The target is a bacterial DUF86 domain-containing protein.

Target sequence: MTNPSPLPRLTDIVEAIERIYKALGNISTFDDFKTDWQLQWIVERGVEIVSEASRHLSVELKERHPDIPWPKVAGIGNIIRHDYENVSLPIMWRLLEEYLPALEKVCRHELEVEIARRKTQQ

Starting binder sequence: GKLTKEQIKALREYAQKVAKESTDEIAIYSAESLLEAIEKYEEAGGKDPELNKKLVAHGGAFLYLMYLMS

Computed backbone of the complex, before any changes:
């Protein structure tokens, strides 16, 4: 464990993913995502938060979950920050479809473990 | 920065392959968007700085999407 608790970073990730899916609602196609600029901005911000927070998670935490492509998650923020004419929309949509559900599950699990650990240390 | 003609050729070939061979609608969309950006850049003579920015952005996004899917 690094000296800093992972609690703030894991909380940021879980909450950002929850906000993304709440905003997404019943939208299930890339075509519908492409036409909703407000949703796109919400997803863009949420994905930036997820990407940045993931960069601060420890190597030990990431090694416990090798099925998560941590380098791919970490790199998305840079693409989004340099977005032009919404070229990042396919990347954001792929992340929503393929990676965010598993990432949320892993981060929620690790969050629960950390909370339990802090209770036994108090 | 500005892409070389060799880099543009490589991007075009990769995007054409993806647009033709992929069954993934998102990958096809990104590939076709890149091909359109290349066409506009070249039609303008390969010197338009705004079209250069668009080309670089579409190229980077396409390549990252391919990395994400790999």
């Amino acid at each position: 464990m690094t000296n800093p608790s992972p609690l703030p970073r894991l909380t940021d990730i879980v909450e950002a993913i929850e906000r993304i899916y709440k905003a997404l609602g019943n939208i299930s196609t890339f075509d519908d995502f492409k036409t909703d600029w407000q949703l796109q901005w919400i997803v863009e911000r949420g994905v930036e938060i997820v990407s940045e927070a993931s960069r601060h998670l420890s190597v030990e935490l990431k090694e416990r979950h090798p099925d998560i492509p941590w380098p791919k998650v970490a790199g998305i923020g840079n693409i989004i920050r340099h977005d032009y004419e919404n070229v990042s929309l396919p990347i954001m949509w792929r992340l929503l479809e393929e990676y965010l559900p598993a990432l949320e599950k892993v981060c929620r699990h690790e969050l629960e473990v950390e909370i339990a650990r802090r209770k036994t240390q108090q | 920065g500005k892409l070389t003609k060799e880099q543009i050729k490589a991007l075009r070939e990769y995007a054409q392959k993806v647009a033709k061979e992929s069954t993934d609608e998102i990958a096809i969309y990104s590939a076709e968007s890149l091909l359109e950006a290349i066409e506009k850049y070249e039609e303008a003579g390969g010197k338009d700085p705004e079209l250069n920015k668009k080309l670089v952005a579409h190229g980077g996004a396409f390549l990252y999407l391919m990395y994400l899917m790999s």

All structures and binding changes described here are computational predictions, and none has been measured in the laboratory.

Introduced into the starting design, E50W/A61F/M69L produces a predicted loss in binding. All three mutations lie in binder helix 3. Neither design settles into a reliable position on the target, so contacts cannot explain the loss.

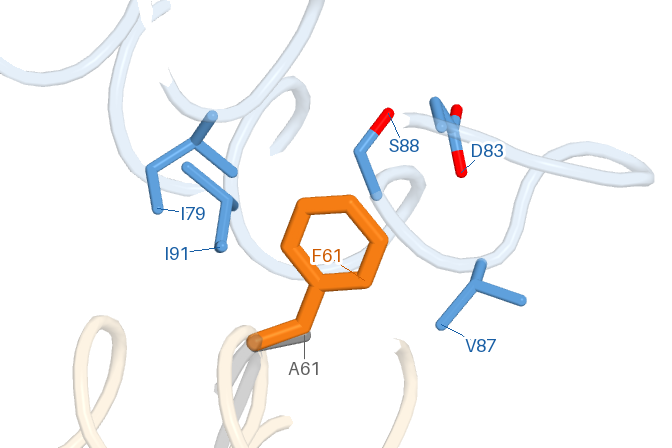
A61F near target Ile79, Val87 and Ile91, with the old side chain in gray, the new one in orange and target residues in blue. Each close-up shows one of several predicted models, with close polar atoms joined by dashes; the text follows the consensus of the predictions, so the two can differ.

With I26V/K54D/A57M, predicted binding goes down. The variant shortens a side chain in helix 2 and, in helix 3, reverses a charge and enlarges an alanine. Its placement is also uncertain, and the starting design is kept.

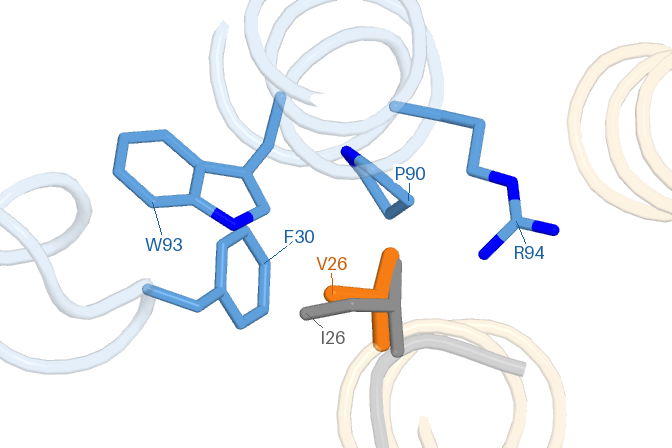
I26V near target Phe30, Pro90, Trp93 and Arg94.

Grafting I26P/L51A onto the starting design improves its predicted grip. A defined complex emerges, with binder Pro26 against target Phe30, Pro90 and Trp93, while Ala51 makes no stable contact. Proline's compact ring plausibly suits this largely aromatic patch, although the two mutations are not tested separately. This becomes the best design so far.

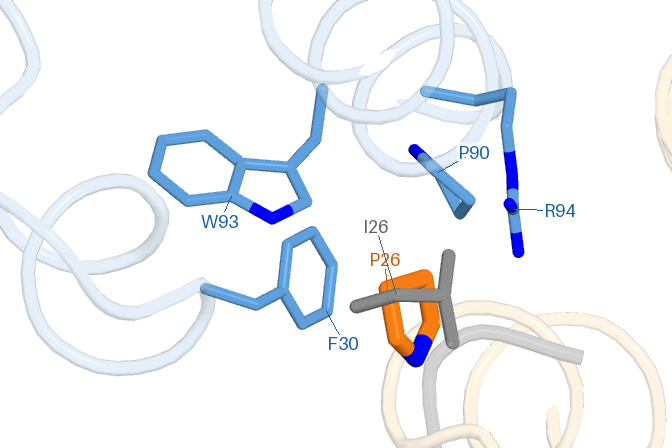
I26P near target Phe30, Pro90, Trp93 and Arg94.

Introduced into that design, E25S/K53R/G59A produces a predicted gain. Binder Glu25 lies close to target Asp31, and the neutral serine, which only grazes Phe30 and Asp31, may relieve repulsion between the acids. Arg53 gives up the lysine's packing on target Tyr84, and position 59 makes no lasting contact in either form. All three mutations are carried forward.

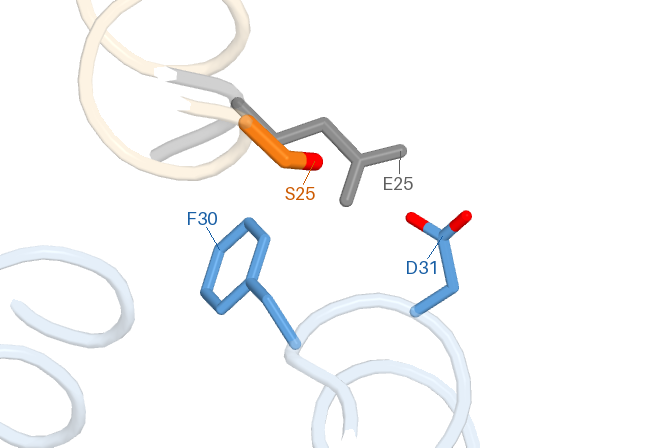
E25S near target Phe30 and Asp31.

For D24W/Y67H/L68Y, predicted binding falls sharply, and the binder can no longer be placed with confidence. In the best design so far, binder loop residue Asp24 forms a salt bridge with target Arg94. In helix 3, Tyr67 rests on target Lys72, and Leu68 sits among target Lys72, Ile91, Arg94 and Tyr99. Losing the ion pair or crowding the leucine's site could each contribute.

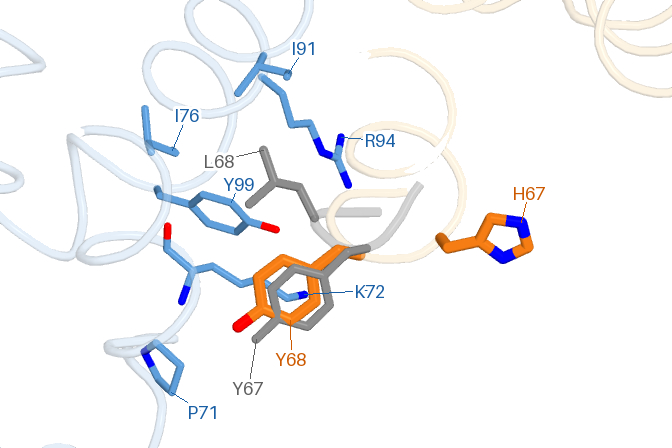
L68Y and Y67H near target Lys72, Ile91, Arg94 and Tyr99.

Grafting L65I/L68V onto the best design so far greatly loosens its predicted grip and leaves no well-defined complex. Binder Leu65 ordinarily lies against target Pro90, Ile91 and Arg94, beside the Leu68 site. Both replacements are hydrophobic but branch close to the backbone, which suggests that shape and reach matter as well as nonpolar character.

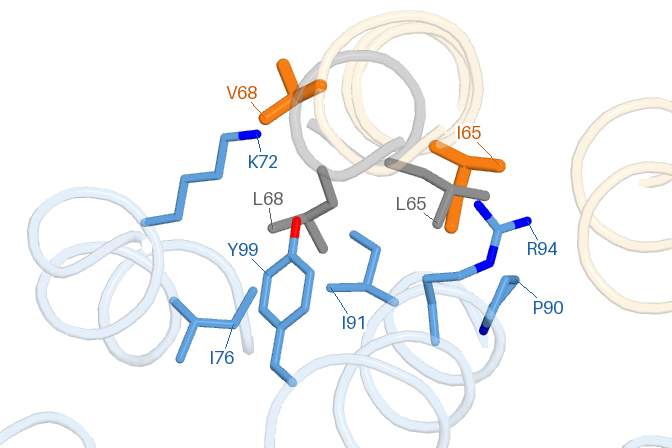
L68V and L65I near target Ile76, Pro90, Ile91, Arg94 and Tyr99.

Introducing Y67Q/M69E produces a predicted loss. Binder Glu69 retains the methionine's packing on target Arg94 and adds a salt bridge, and Ser25 gains contact with target Phe30. Gln67 keeps the backbone hydrogen bond to target Lys72 but loses the tyrosine's packing there. Binder Tyr64, Leu68 and Ser70 also lose contacts with target Gly75, Ile91 and Lys72, respectively. The added ion pair apparently does not offset the looser fit.

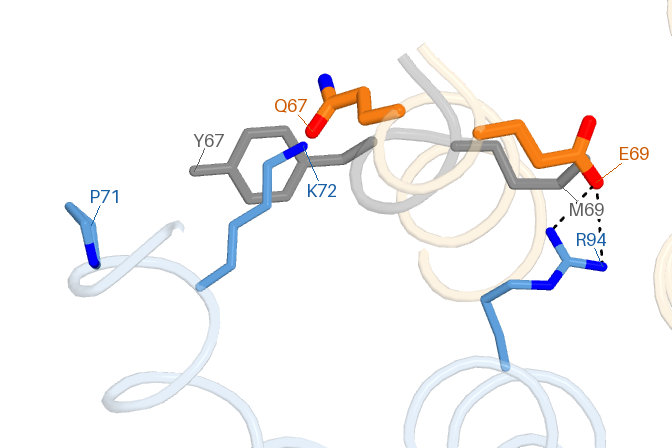
M69E and Y67Q near target Pro71, Lys72 and Arg94.

With S25Y/L68R, predicted binding drops steeply and the docking becomes unreliable. Binder position 25, at the edge of the interface, receives a bulky ring. Arginine at 68 puts a positive charge where leucine lies between target Lys72 and Arg94, so repulsion is a possible cause.

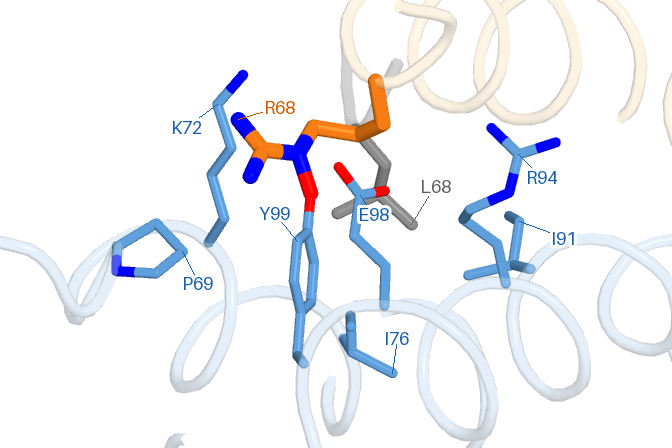
L68R near target Lys72, Ile91, Arg94, Glu98 and Tyr99.

Grafting on Y67A/M69F greatly weakens the predicted grip, and no dependable arrangement remains. Alanine removes the binder ring that covers target Lys72, while phenylalanine replaces the flexible methionine on target Arg94 with a rigid group. Either could disturb the end of helix 3.

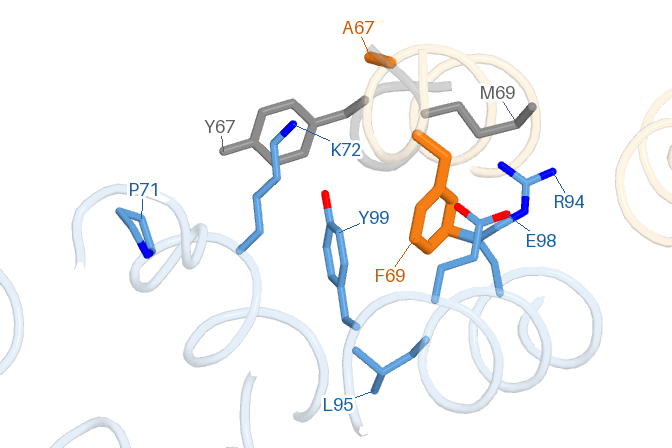
M69F and Y67A near target Pro71, Lys72, Arg94 and Tyr99.

Introduced into the best design so far, Y64F/Y67R/L68F produces a large predicted loss and an unresolved binding mode. Binder Tyr64 normally packs against target Gly75, Ile76, Ile79 and Ile91 and hydrogen-bonds to the Lys72 backbone. The variant removes its hydroxyl, puts a positive charge beside target Lys72 and enlarges residue 68, so the cause cannot be narrowed to one change.

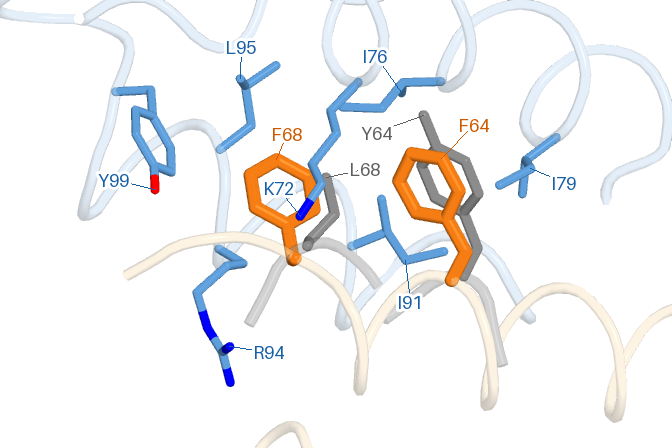
L68F and Y64F near target Lys72, Ile76, Ile79, Ile91 and Tyr99.

For H58N/L63G, predicted binding goes up. Binder His58 packs against target Val87, whereas the smaller asparagine only brushes it, and position 63 has no stable target contact before or after. The contacts do not explain the gain. Both helix 3 mutations are retained.

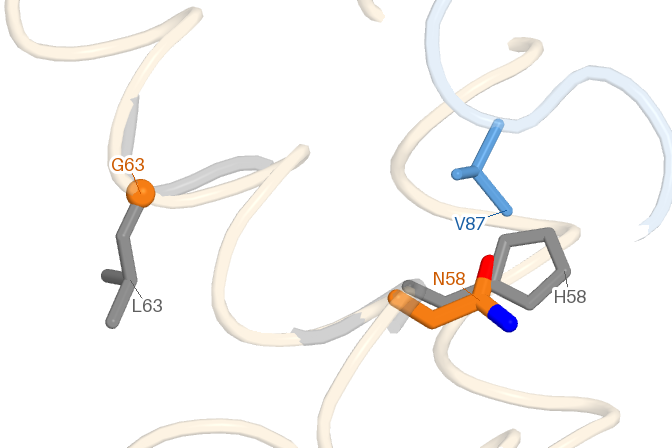
H58N and L63G, shown with target Val87.

Grafting K54A/A61G/L65N onto this new best design greatly loosens its predicted grip, leaving its placement uncertain. The variant removes binder Lys54's salt bridge with target Glu85 and the Ala61 methyl group that meets target Val87. It also replaces Leu65 with a polar residue opposite target Pro90 and Ile91. Lost packing and the flexibility of an added glycine may both weaken the binding face of helix 3.

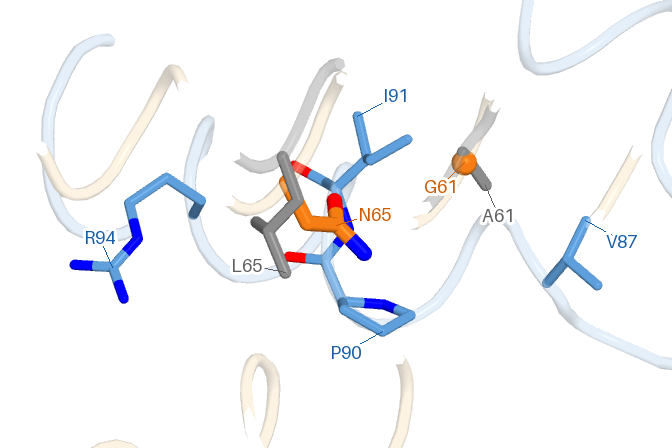
L65N and A61G near target Val87, Pro90, Ile91 and Arg94, with the variant laid onto the earlier design's pose.

Introducing Y29D/N58Y/L65Y produces a predicted loss. In helix 2, binder Tyr29 spans target Phe30, Lys34 and Pro90. Aspartate keeps the first two contacts and forms a salt bridge with Lys34, but no longer reaches Pro90. Binder Tyr58 packs on target Val87, and Tyr65 has the same partners as the leucine. The lost Pro90 contact is one candidate cause, and poor accommodation of the new rings is another.

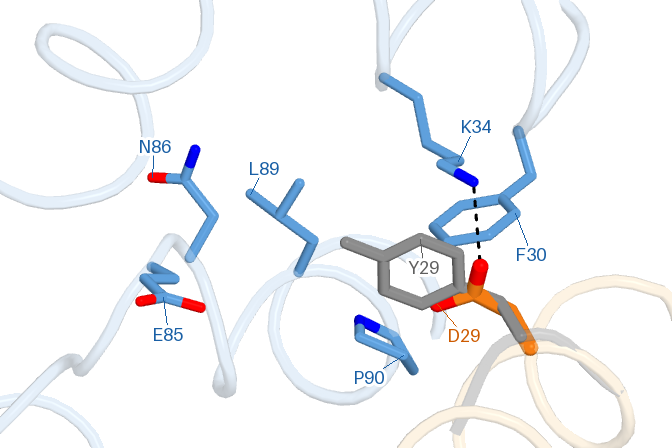
Y29D near target Phe30, Lys34, Leu89 and Pro90.

With T4S/K40Q/G60Q, predicted binding goes up. Binder Gly60 only skims target Ile79, and none of the three new residues makes a lasting target contact. Glutamine favors a helix more than glycine does and might steady helix 3, but the contacts offer no explanation. The variant becomes the best design so far.

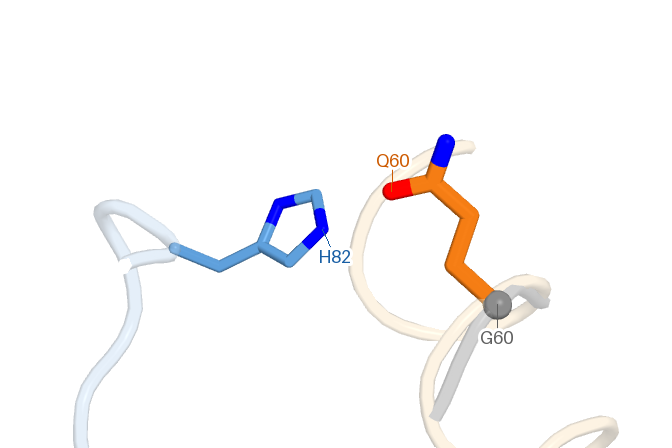
G60Q near target His82.

Grafting on D24E/Y29I/E50M greatly weakens the predicted grip. Binder Glu24 loses the aspartate's salt bridge with target Arg94 yet remains near the negatively charged target Glu97. Ile29 keeps target Phe30 and Lys34 but loses Pro90. Met50 still packs on target Tyr84 but lacks the glutamate's hydrogen bond. Three separate parts of the interface thus each lose an interaction, and the effects probably add up.

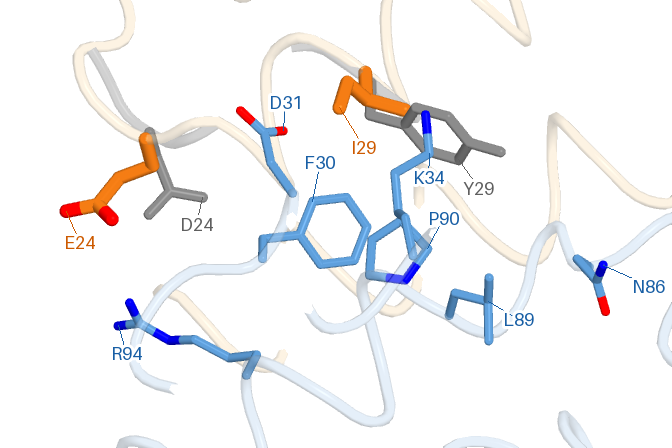
Y29I and D24E near target Phe30, Lys34, Pro90 and Arg94.

Introduced into the best design so far, L11G/Y67W produces a predicted loss. Binder Trp67 keeps the tyrosine's contacts with target Lys72 and adds packing on Pro71. However, binder Ser70 loses its backbone hydrogen bond to Lys72, and Arg53, which by now packs on target Tyr84, loses that contact. Position 11 lies off the interface, but glycine there may destabilize helix 1, so the tryptophan is not necessarily responsible.

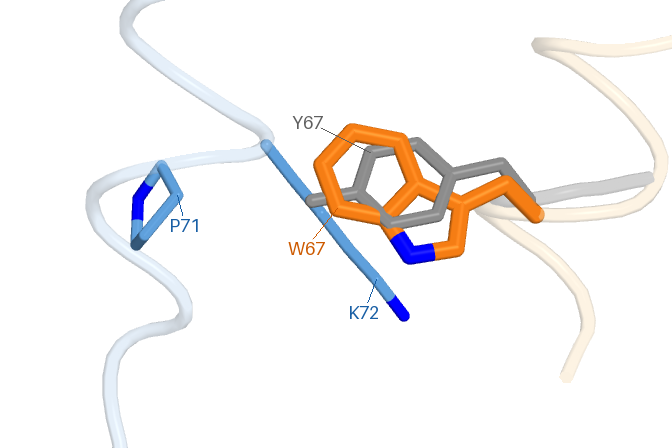
Y67W near target Pro71 and Lys72.

For A61I/L68Y/M69Q, predicted binding falls sharply. Binder Leu68 contacts target Lys72, Ile76, Ile91, Arg94 and Tyr99, with a backbone hydrogen bond to Tyr99, whereas Tyr68 retains only Lys72. Gln69 scarcely reaches target Arg94, binder Tyr67 separates from Lys72, and Tyr64 loses target Gly75. Ile61 adds target Ile79 to its Val87 contact, and Asn58 now packs on Val87. The pattern suggests that the end of helix 3 is pushed out of its site.

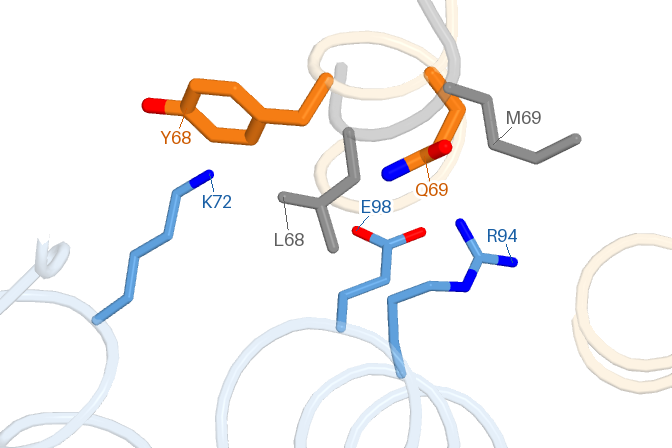
L68Y and M69Q near target Lys72, Arg94 and Glu98, with the old binder laid onto the new pose.

Grafting on Y14W/E36Q/N58D loosens the predicted grip. Binder positions 14 and 36 have no stable target contacts in either design, and Asp58 touches target Val87 as lightly as asparagine does. The loss has no evident source in the contacts.

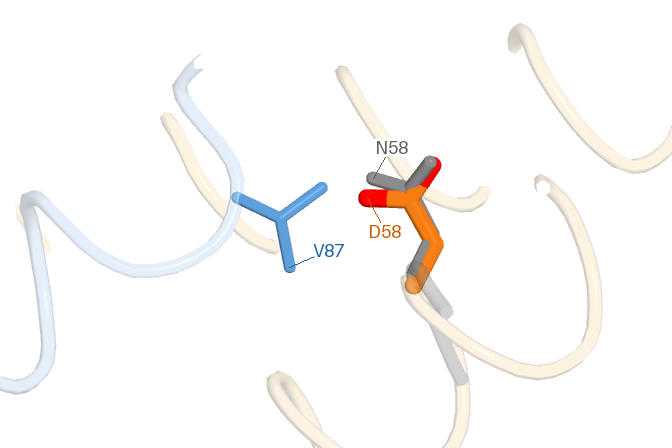
N58D near target Val87.

Introducing Y29Q/Y64F produces a predicted loss. Binder Gln29 keeps target Phe30 and hydrogen-bonds to Lys34, but gives up the tyrosine's packing on Lys34 and Pro90. Phe64 preserves the packing on target Gly75, Ile76, Ile79 and Ile91 but lacks the hydrogen bond to the Lys72 backbone. Either change could account for the result.

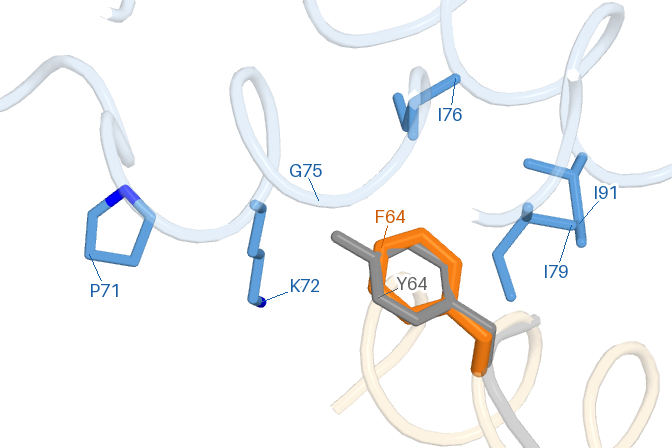
Y64F near target Lys72, Gly75, Ile76, Ile79 and Ile91.

The best design overall carries T4S/E25S/I26P/K40Q/L51A/K53R/H58N/G59A/G60Q/L63G. It forms a confidently modelled interface and is predicted to bind far better than the starting design.

Final binder sequence: GKLSKEQIKALREYAQKVAKESTDSPAIYSAESLLEAIEQYEEAGGKDPEANRKLVANAQAFGYLMYLMS

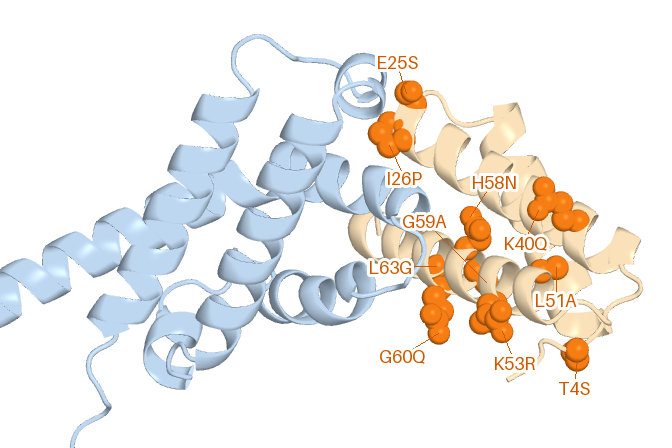
The final complex, with the target in pale blue, the binder in pale orange and side chains that differ from the start as orange spheres.

The predictions favor a binder whose helix 3 lays closely fitting hydrophobic side chains across target Ile76, Ile79, Val87, Pro90 and Ile91. Binder Ala61, Tyr64, Leu65 and Leu68 supply this face, with the Tyr64 hydroxyl bonding to the target backbone. Every variant that replaces Leu68, whether with a smaller, aromatic or charged residue, suffers a large predicted loss, though always alongside other mutations. Binder Tyr67 and Met69 complete the site against target Lys72 and Arg94, supported by backbone hydrogen bonds from residues 67, 68 and 70. Farther along the helix, binder Glu50, Arg53, Lys54 and Ala57 surround target Tyr84, and Glu50 hydrogen-bonds to it.

In and near helix 2, the predictions favor a compact proline at binder position 26 against target Phe30, Pro90 and Trp93, and a tyrosine at 29 that reaches Pro90, which binder Ser30 also touches. They favor aspartate at 24 to pair with target Arg94, and a small neutral residue at 25 beside target Asp31. They disfavor reshaping the two leucines, removing the hydrogen-bonding groups at 50 and 64, and trading aromatic packing for a new salt bridge or hydrogen bond. Because every variant combines mutations, these preferences remain inferences about individual positions.